The target was the NADAR domain-containing protein from Pinctada imbricata.

Target sequence: MAMCTTKGNTSSDVNEQYEFFWSSDSPFSQWYFADMTIDGLTFNCAEQYMMYKKAVLMGDDNIASQILEERNPRAQKYLGRRVQNWNQLLWDKHCIDIVKKGNLEKFKQNKYLRRKLMSTFPKTLVEASPYDSIWGIGLHKSDKRAQHKQFWRGTNFLGYILTDIRNYLFAQETD

Starting binder sequence: VPDEDLSALIFQLVRMFKKGASKEERKELREELKKLVKETGNPFLFSIAIKVVSKKEEKDEAEKE

Computed backbone of the complex, before any changes:
Amino acid sequence: MAMCTTKGNTSSDVNEQYEFFWSSDSPFSQWYFADMTIDGLTFNCAEQYMMYKKAVLMGDDNIASQILEERNPRAQKYLGRRVQNWNQLLWDKHCIDIVKKGNLEKFKQNKYLRRKLMSTFPKTLVEASPYDSIWGIGLHKSDKRAQHKQFWRGTNFLGYILTDIRNYLFAQETD
Amino acid sequence: VPDEDLSALIFQLVRMFKKGASKEERKELREELKKLVKETGNPFLFSIAIKVVSKKEEKDEAEKE
Repeated sequence: MAMCTTKGNTSSDVNEQYEFFWSSDSPFSQWYFADMTIDGLTFNCAEQYMMYKKAVLMGDDNIASQILEERNPRAQKYLGRRVQNWNQLLWDKHCIDIVKKGNLEKFKQNKYLRRKLMSTFPKTLVEASPYDSIWGIGLHKSDKRAQHKQFWRGTNFLGYILTDIRNYLFAQETD
Repeated sequence: VPDEDLSALIFQLVRMFKKGASKEERKELREELKKLVKETGNPFLFSIAIKVVSKKEEKDEAEKE
């Protein structure tokens, strides 16, 4: 038979294959250095964009300016935690779109990173951060529970956003 | 407008689940999220909301028994 079985096993087993990431060395980390230009400003990683937009959204121009000058992602995150006039509802309304925009532009504007993202197909990207239960899964990748999403301690929002960005970009490139 | 409301409901549900809010409170937010997710034209938000709804729904059904 000339037909190659491209999906020999069925996805009905619901055993997703996972691409775990967390450390700043991972291309999928918010902390990975990658230049991106968004609305006329250049950011050195997705974290810088996210923290900048957080400060702007809350009207904290002082912190926003400091984030733009800060090159270290850990310090960018620290500055984002100090944003004044915090409004949780306002952040919740906008944070998914902000994170999506930053990561979309990161992979659109950086061809080598886009190729690394594409190479993860068809796996689900999973942020295996033991410390982040909102954007990640709250477990390190070496934890056996990370293999089974019913045991995850977080939602994996970042992993799902990246997976959907990959699939979106893949659809654009299959012409 | 629904995209902002959808995003807020997603995070509200996530935080209530993390904080151990009552199953009835989470159920109410999940049902509202299900309604809004069907109305979004935003494929990224749709995809994320579906994954969040599916996980919370499985958990709550098991605990209902």

All structures and outcomes described here were computed, and none was measured in an experiment.

## Trial 1: A8P

A8P was predicted to destabilize the complex severely. In the binder's first helix, A8 had rested against target D92 and K93, and the variant could not be placed reliably. Proline lacks a backbone amide hydrogen and probably distorted the helix where it met the target.

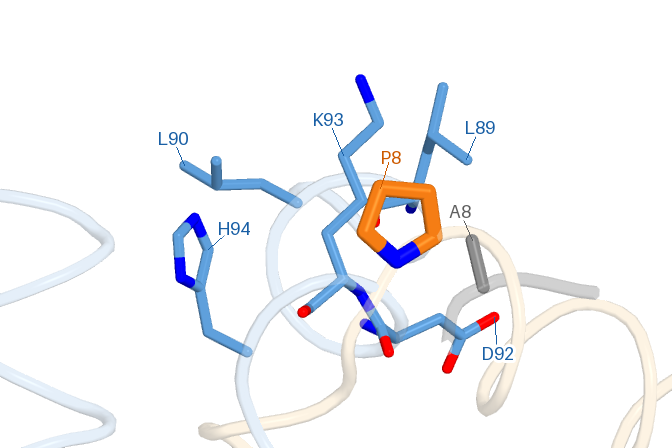
A8P near target L89, D92 and K93, with the old side chain gray, the new one orange and target residues blue. Only one of the repeated predictions is pictured each time, with dashes for its possible hydrogen bonds; the text follows the consensus of the predictions, so the two can differ.

## Trial 2: I10A

I10A ranked worse than the parent sequence. I10, also in helix 1, had packed against target I96 and F157. The variant's binding mode was uncertain, but alanine was likely too short to cover this hydrophobic pair.

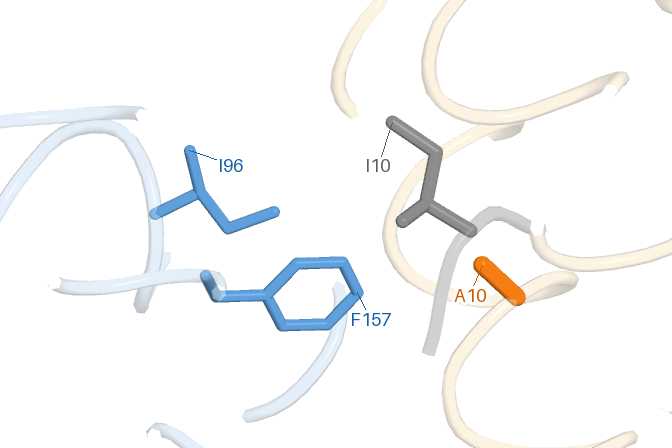
I10A beside target I96 and F157.

## Trial 3: I10W

I10W was strongly disfavored by the calculation. No dependable arrangement emerged to replace isoleucine's packing on target I96 and F157. With both a smaller and a larger residue faring worse, the site appeared to need a particular shape as well as hydrophobicity.

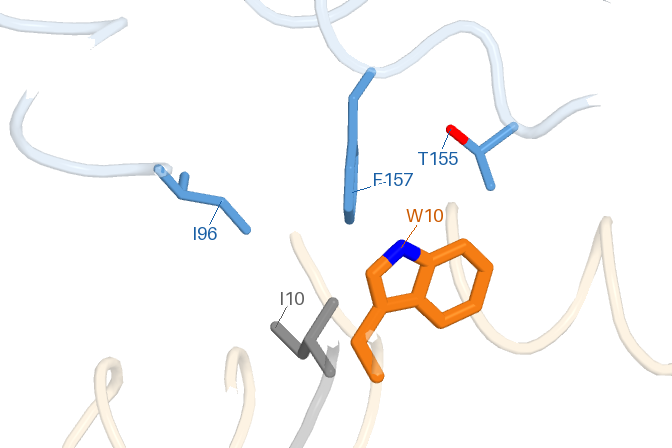
I10W with target I96, T155 and F157.

## Trial 4: K64S

K64S was predicted to be neutral and was not kept. Neither lysine nor serine, in the binder's C-terminal tail, made lasting contact with the target.

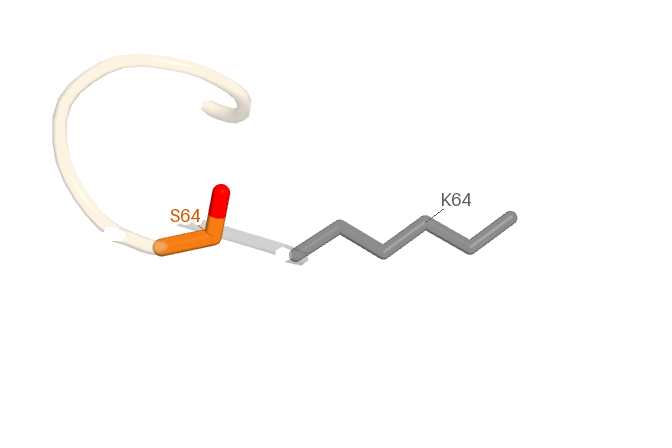
K64S, with no target residue close enough to draw.

## Trial 5: N42M+K51R

With N42M+K51R, the modelled interaction got weaker. Binder loop residue N42 had no regular partner, while K51 in helix 3 had lain against target Y160 and formed a salt bridge with D164. Arginine preserved the charge, yet the variant's placement was unresolved, and neither mutation could be blamed individually.

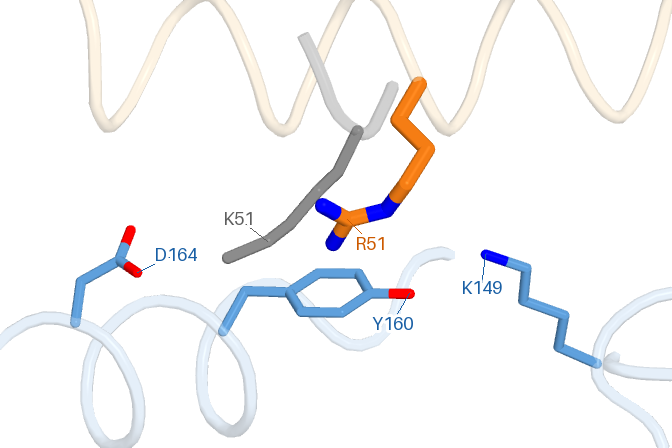
K51R near target K149, Y160 and D164.

## Trial 6: R15K+F44Y

R15K+F44Y was predicted to be highly deleterious. Binder R15 had touched target Q88 and paired with D92, and F44 in helix 3 had packed on target K100 and D164. The variant had no trustworthy docking position. Lysine's shorter reach, the cost of burying tyrosine's hydroxyl, or both might have been responsible.

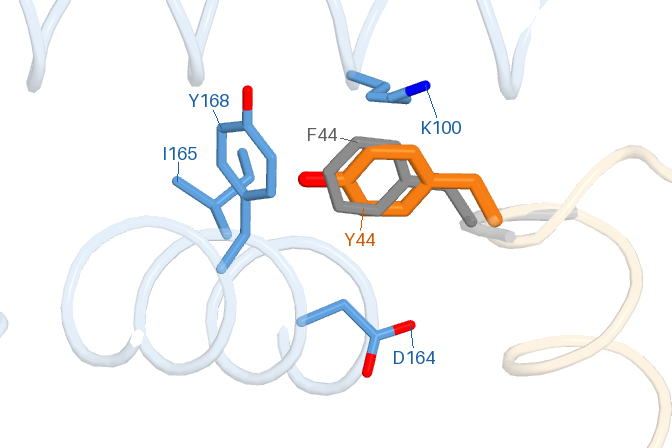
F44Y among target K100, D164, I165 and Y168.

## Trial 7: R15E+K51P

R15E+K51P ranked far below the parent sequence. It removed the positive partners of target D92 and D164, put an acid at a position that had faced D92, and introduced proline into helix 3. Any of these could explain why the model failed to settle on a complex.

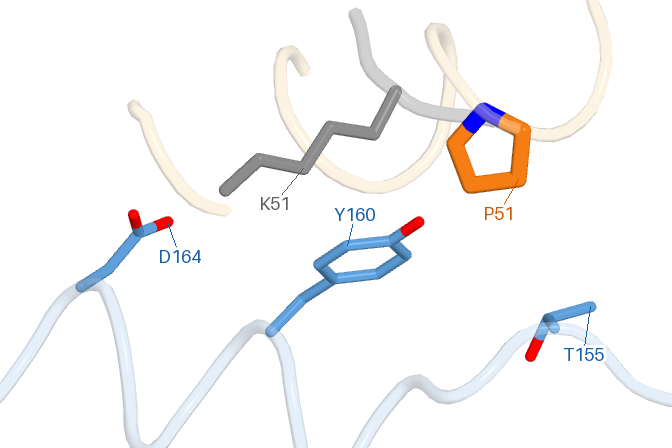
K51P near target T155, Y160 and D164.

## Trial 8: L45V+K51L

L45V+K51L left the ranking about unchanged and was not adopted. In helix 3, valine lost the contact L45 had made with target I96. L51 gave up target Y160 and the D164 salt bridge for R153, G154 and T155.

The binder shifted, losing the hydrogen bond from S47 to target D164, while its F44, S47 and I50 gained packing on target F157, Y160 and K149, respectively. The gains may have offset the losses, and the lysine's salt bridge appeared dispensable.

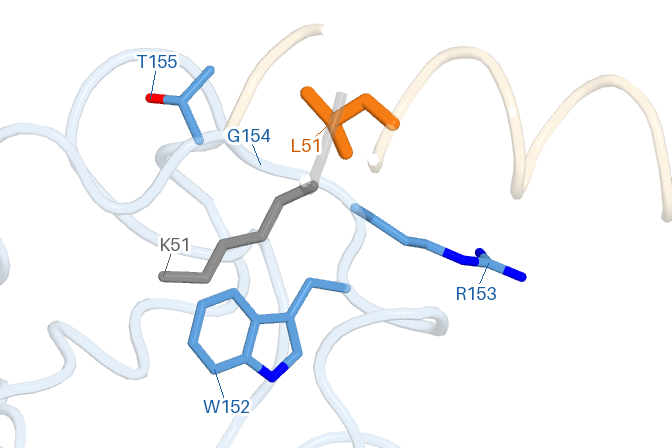
K51L against target W152, R153, G154 and T155.

## Trial 9: S7Y+S47Y

The calculation disfavored S7Y+S47Y. Binder S7 had hydrogen-bonded to the backbone of target D92 and touched K93, and S47 had hydrogen-bonded to target D164. The variant's orientation was doubtful. Tyrosine carries its hydroxyl much farther out on a bulky ring, which plausibly spoiled one or both close contacts.

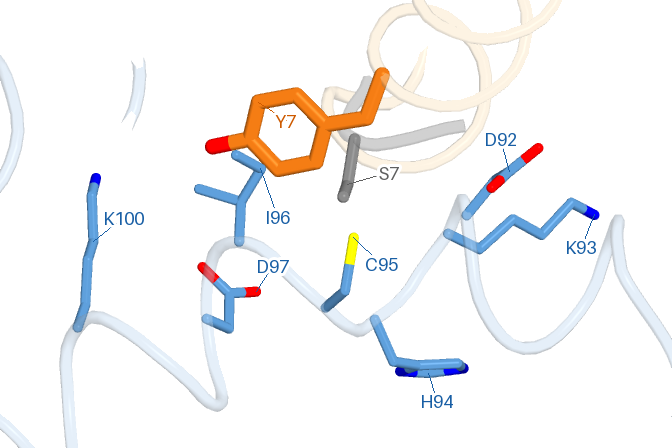
S7Y near target D92, K93, I96 and D97.

## Trial 10: N42W+K51H

N42W+K51H was predicted to destabilize the complex greatly. It placed a large ring at a binder loop position with no steady target contact and replaced the lysine that had engaged target Y160 and D164. No credible complex resulted, and this trial alone could not separate the two effects.

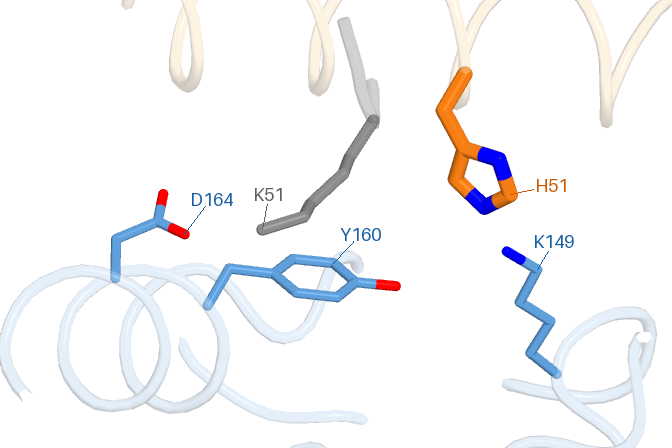
K51H near target K149, Y160 and D164.

## Trial 11: K51H

K51H alone was predicted to be beneficial and was carried into the parent sequence. Histidine traded target Y160 and the D164 salt bridge for packing on K149, W152 and T155. Binder F44 picked up target Y160, while binder E4, I10 and V14 lost target H94, I96 and F157, respectively.

A compact, polar ring may have suited this partly aromatic, partly polar loop. The result also implicated N42W in the previous trial's decline, at least in combination with histidine.

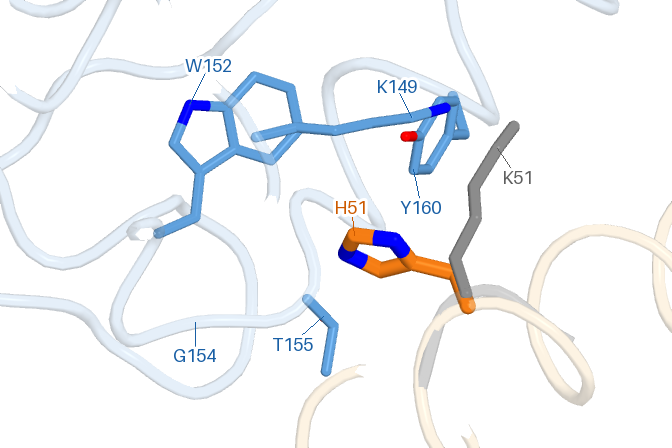
K51H with target K149, W152, T155 and Y160.

## Trial 12: I10Y

I10Y ranked much worse than the new parent sequence, in which I10 still touched target F157. As with tryptophan, the binder could not be positioned with confidence, suggesting that large aromatic rings fitted poorly where branched isoleucine had sat.

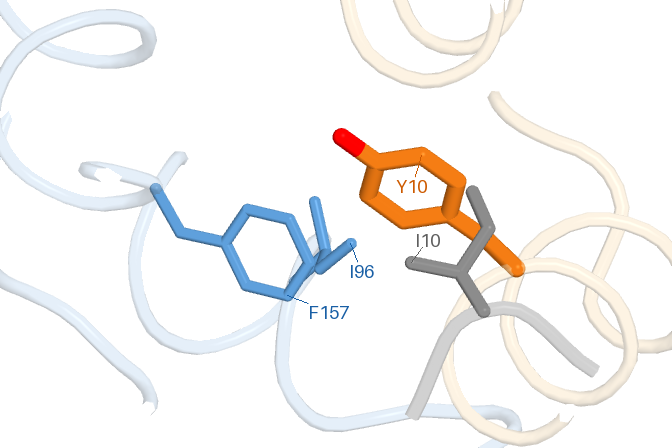
I10Y beside target I96 and F157.

## Trial 13: A8Q

A8Q was predicted to be deleterious. Glutamine retained alanine's contacts with target D92 and K93, and added packing on L89 and a hydrogen bond to its backbone. Binder K18 also gained a hydrogen bond to target S133. These added contacts did not explain the decline.

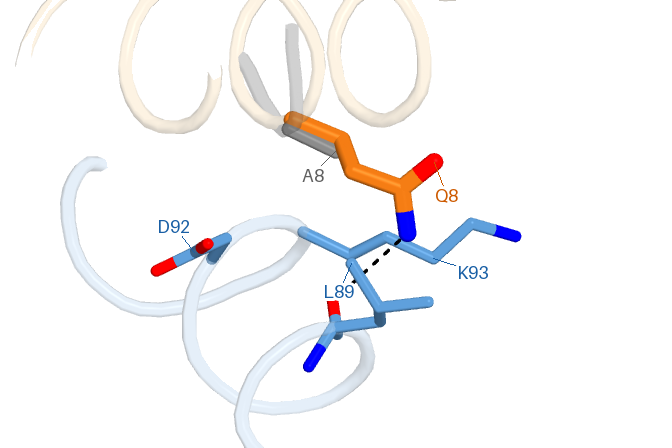
A8Q against target L89, D92 and K93.

## Trial 14: R15E

R15E on its own weakened the modelled interaction. Arginine had packed on target Q88 and formed a salt bridge with D92, whereas the glutamate variant found no clear binding mode. Lost charge pairing and repulsion from D92 were likely causes, although the earlier lysine-containing variant left open whether positive charge alone sufficed.

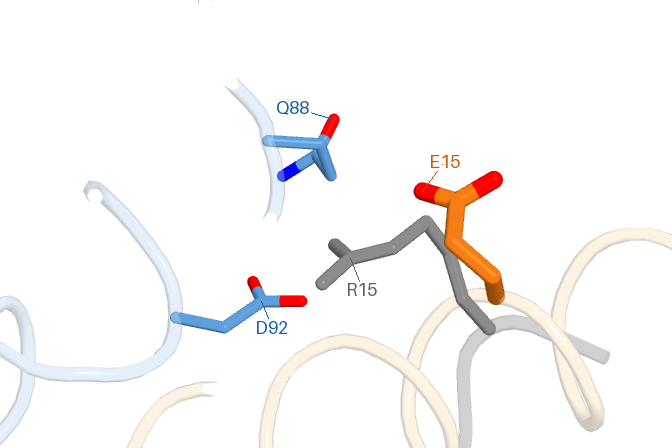
R15E near target Q88 and D92.

## Trial 15: I48K

I48K was heavily disfavored by the calculation. I48, in helix 3, had nestled against target F157 and Y160. The variant's geometry was unreliable, probably because this aromatic surface offered little compensation for burying a charge.

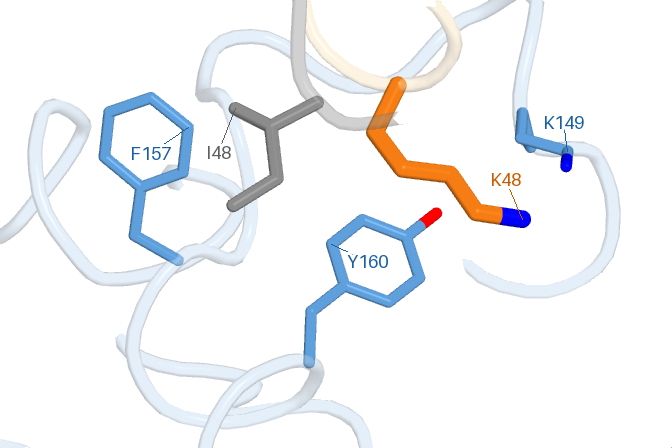
I48K with target K149, F157 and Y160.

## Trial 16: K55Q+E58A

K55Q+E58A was predicted to stabilize the complex substantially, and both mutations joined the parent sequence. Late in helix 3, K55 had packed on target Q150 and W152, whereas Q55 only grazed K149, W152, G154 and T155. E58 had lacked a steady partner, but A58 sat against target Q150.

The binder moved, restoring the contacts of its E4 with target H94 and F44 with K100, along with the hydrogen bond from S47 to D164. Binder A8, F11 and R15 lost packing on target D92, W135 and Q88, respectively. Replacing two long, charged side chains may have let the helix sit better, but neither mutation was tested alone.

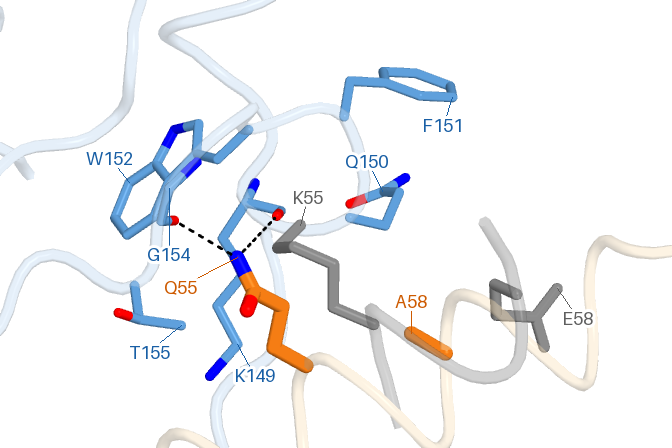
K55Q+E58A near target K149, Q150, W152, G154 and T155.

## Trial 17: A62R

A62R made the modelled interaction much weaker and was discarded. Neither residue at this position near the end of helix 3 contacted the target consistently. The binder nevertheless shifted, losing the three contacts just restored, while its A8 regained target D92 and K93 and its F11 regained W135. The effect was presumably indirect, and the contacts did not reveal how arginine caused it.

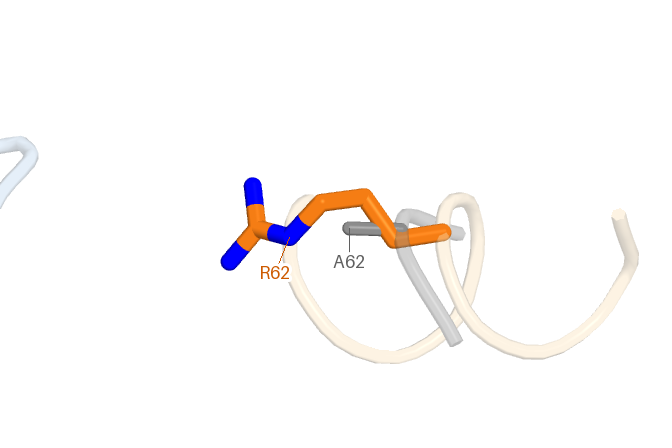
A62R, with no target residue within drawing range.

## What the predictions favored

The best design came from trial 16 and carried K51H+K55Q+E58A. It ranked far better than the start, with a confidently predicted interface.

Final binder sequence: VPDEDLSALIFQLVRMFKKGASKEERKELREELKKLVKETGNPFLFSIAIHVVSQKEAKDEAEKE

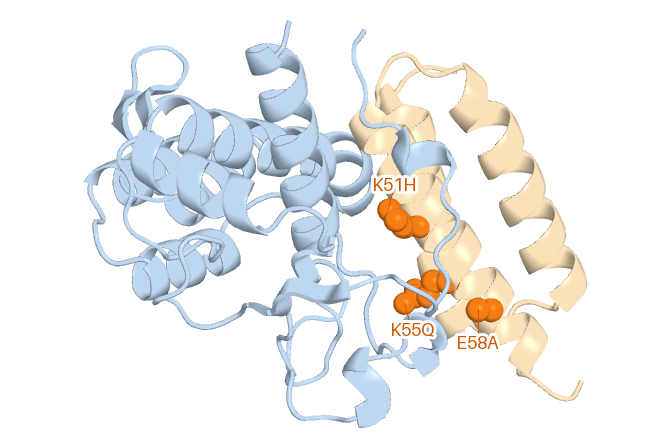
The final complex, with the target pale blue, the binder pale orange and side chains that differ from the start as orange spheres.

The predictions favored a hydrophobic core centered on target F157, with I96, Y160 and I161 alongside, covered by binder I10, F11, V14, I48 and V52. Isoleucine outranked every replacement tried at 10 and 48. F11, V14 and V52 were never varied.

Around this core, the favored design offered target D92 a salt bridge from R15 and a backbone hydrogen bond from S7, while binder D5 paired with target K93. Binder F44 packed on target K100, D164 and I165, and the small, polar S47 hydrogen-bonded to D164. Further along helix 3, the calculation preferred histidine at 51, which finally rested on target Y160, and uncharged Q55 and A58 together. A58 touched target Q150, and binder K59 hydrogen-bonded to the backbones of Q150 and W152.

The predictions argued against proline or glutamine at binder position 8, alanine or large aromatics at 10, an acid at 15, lysine at 48 and arginine at 62. Larger residues at 42 and tyrosines at 7, 44 and 47 were also suspect, though each was disfavored only as part of a pair.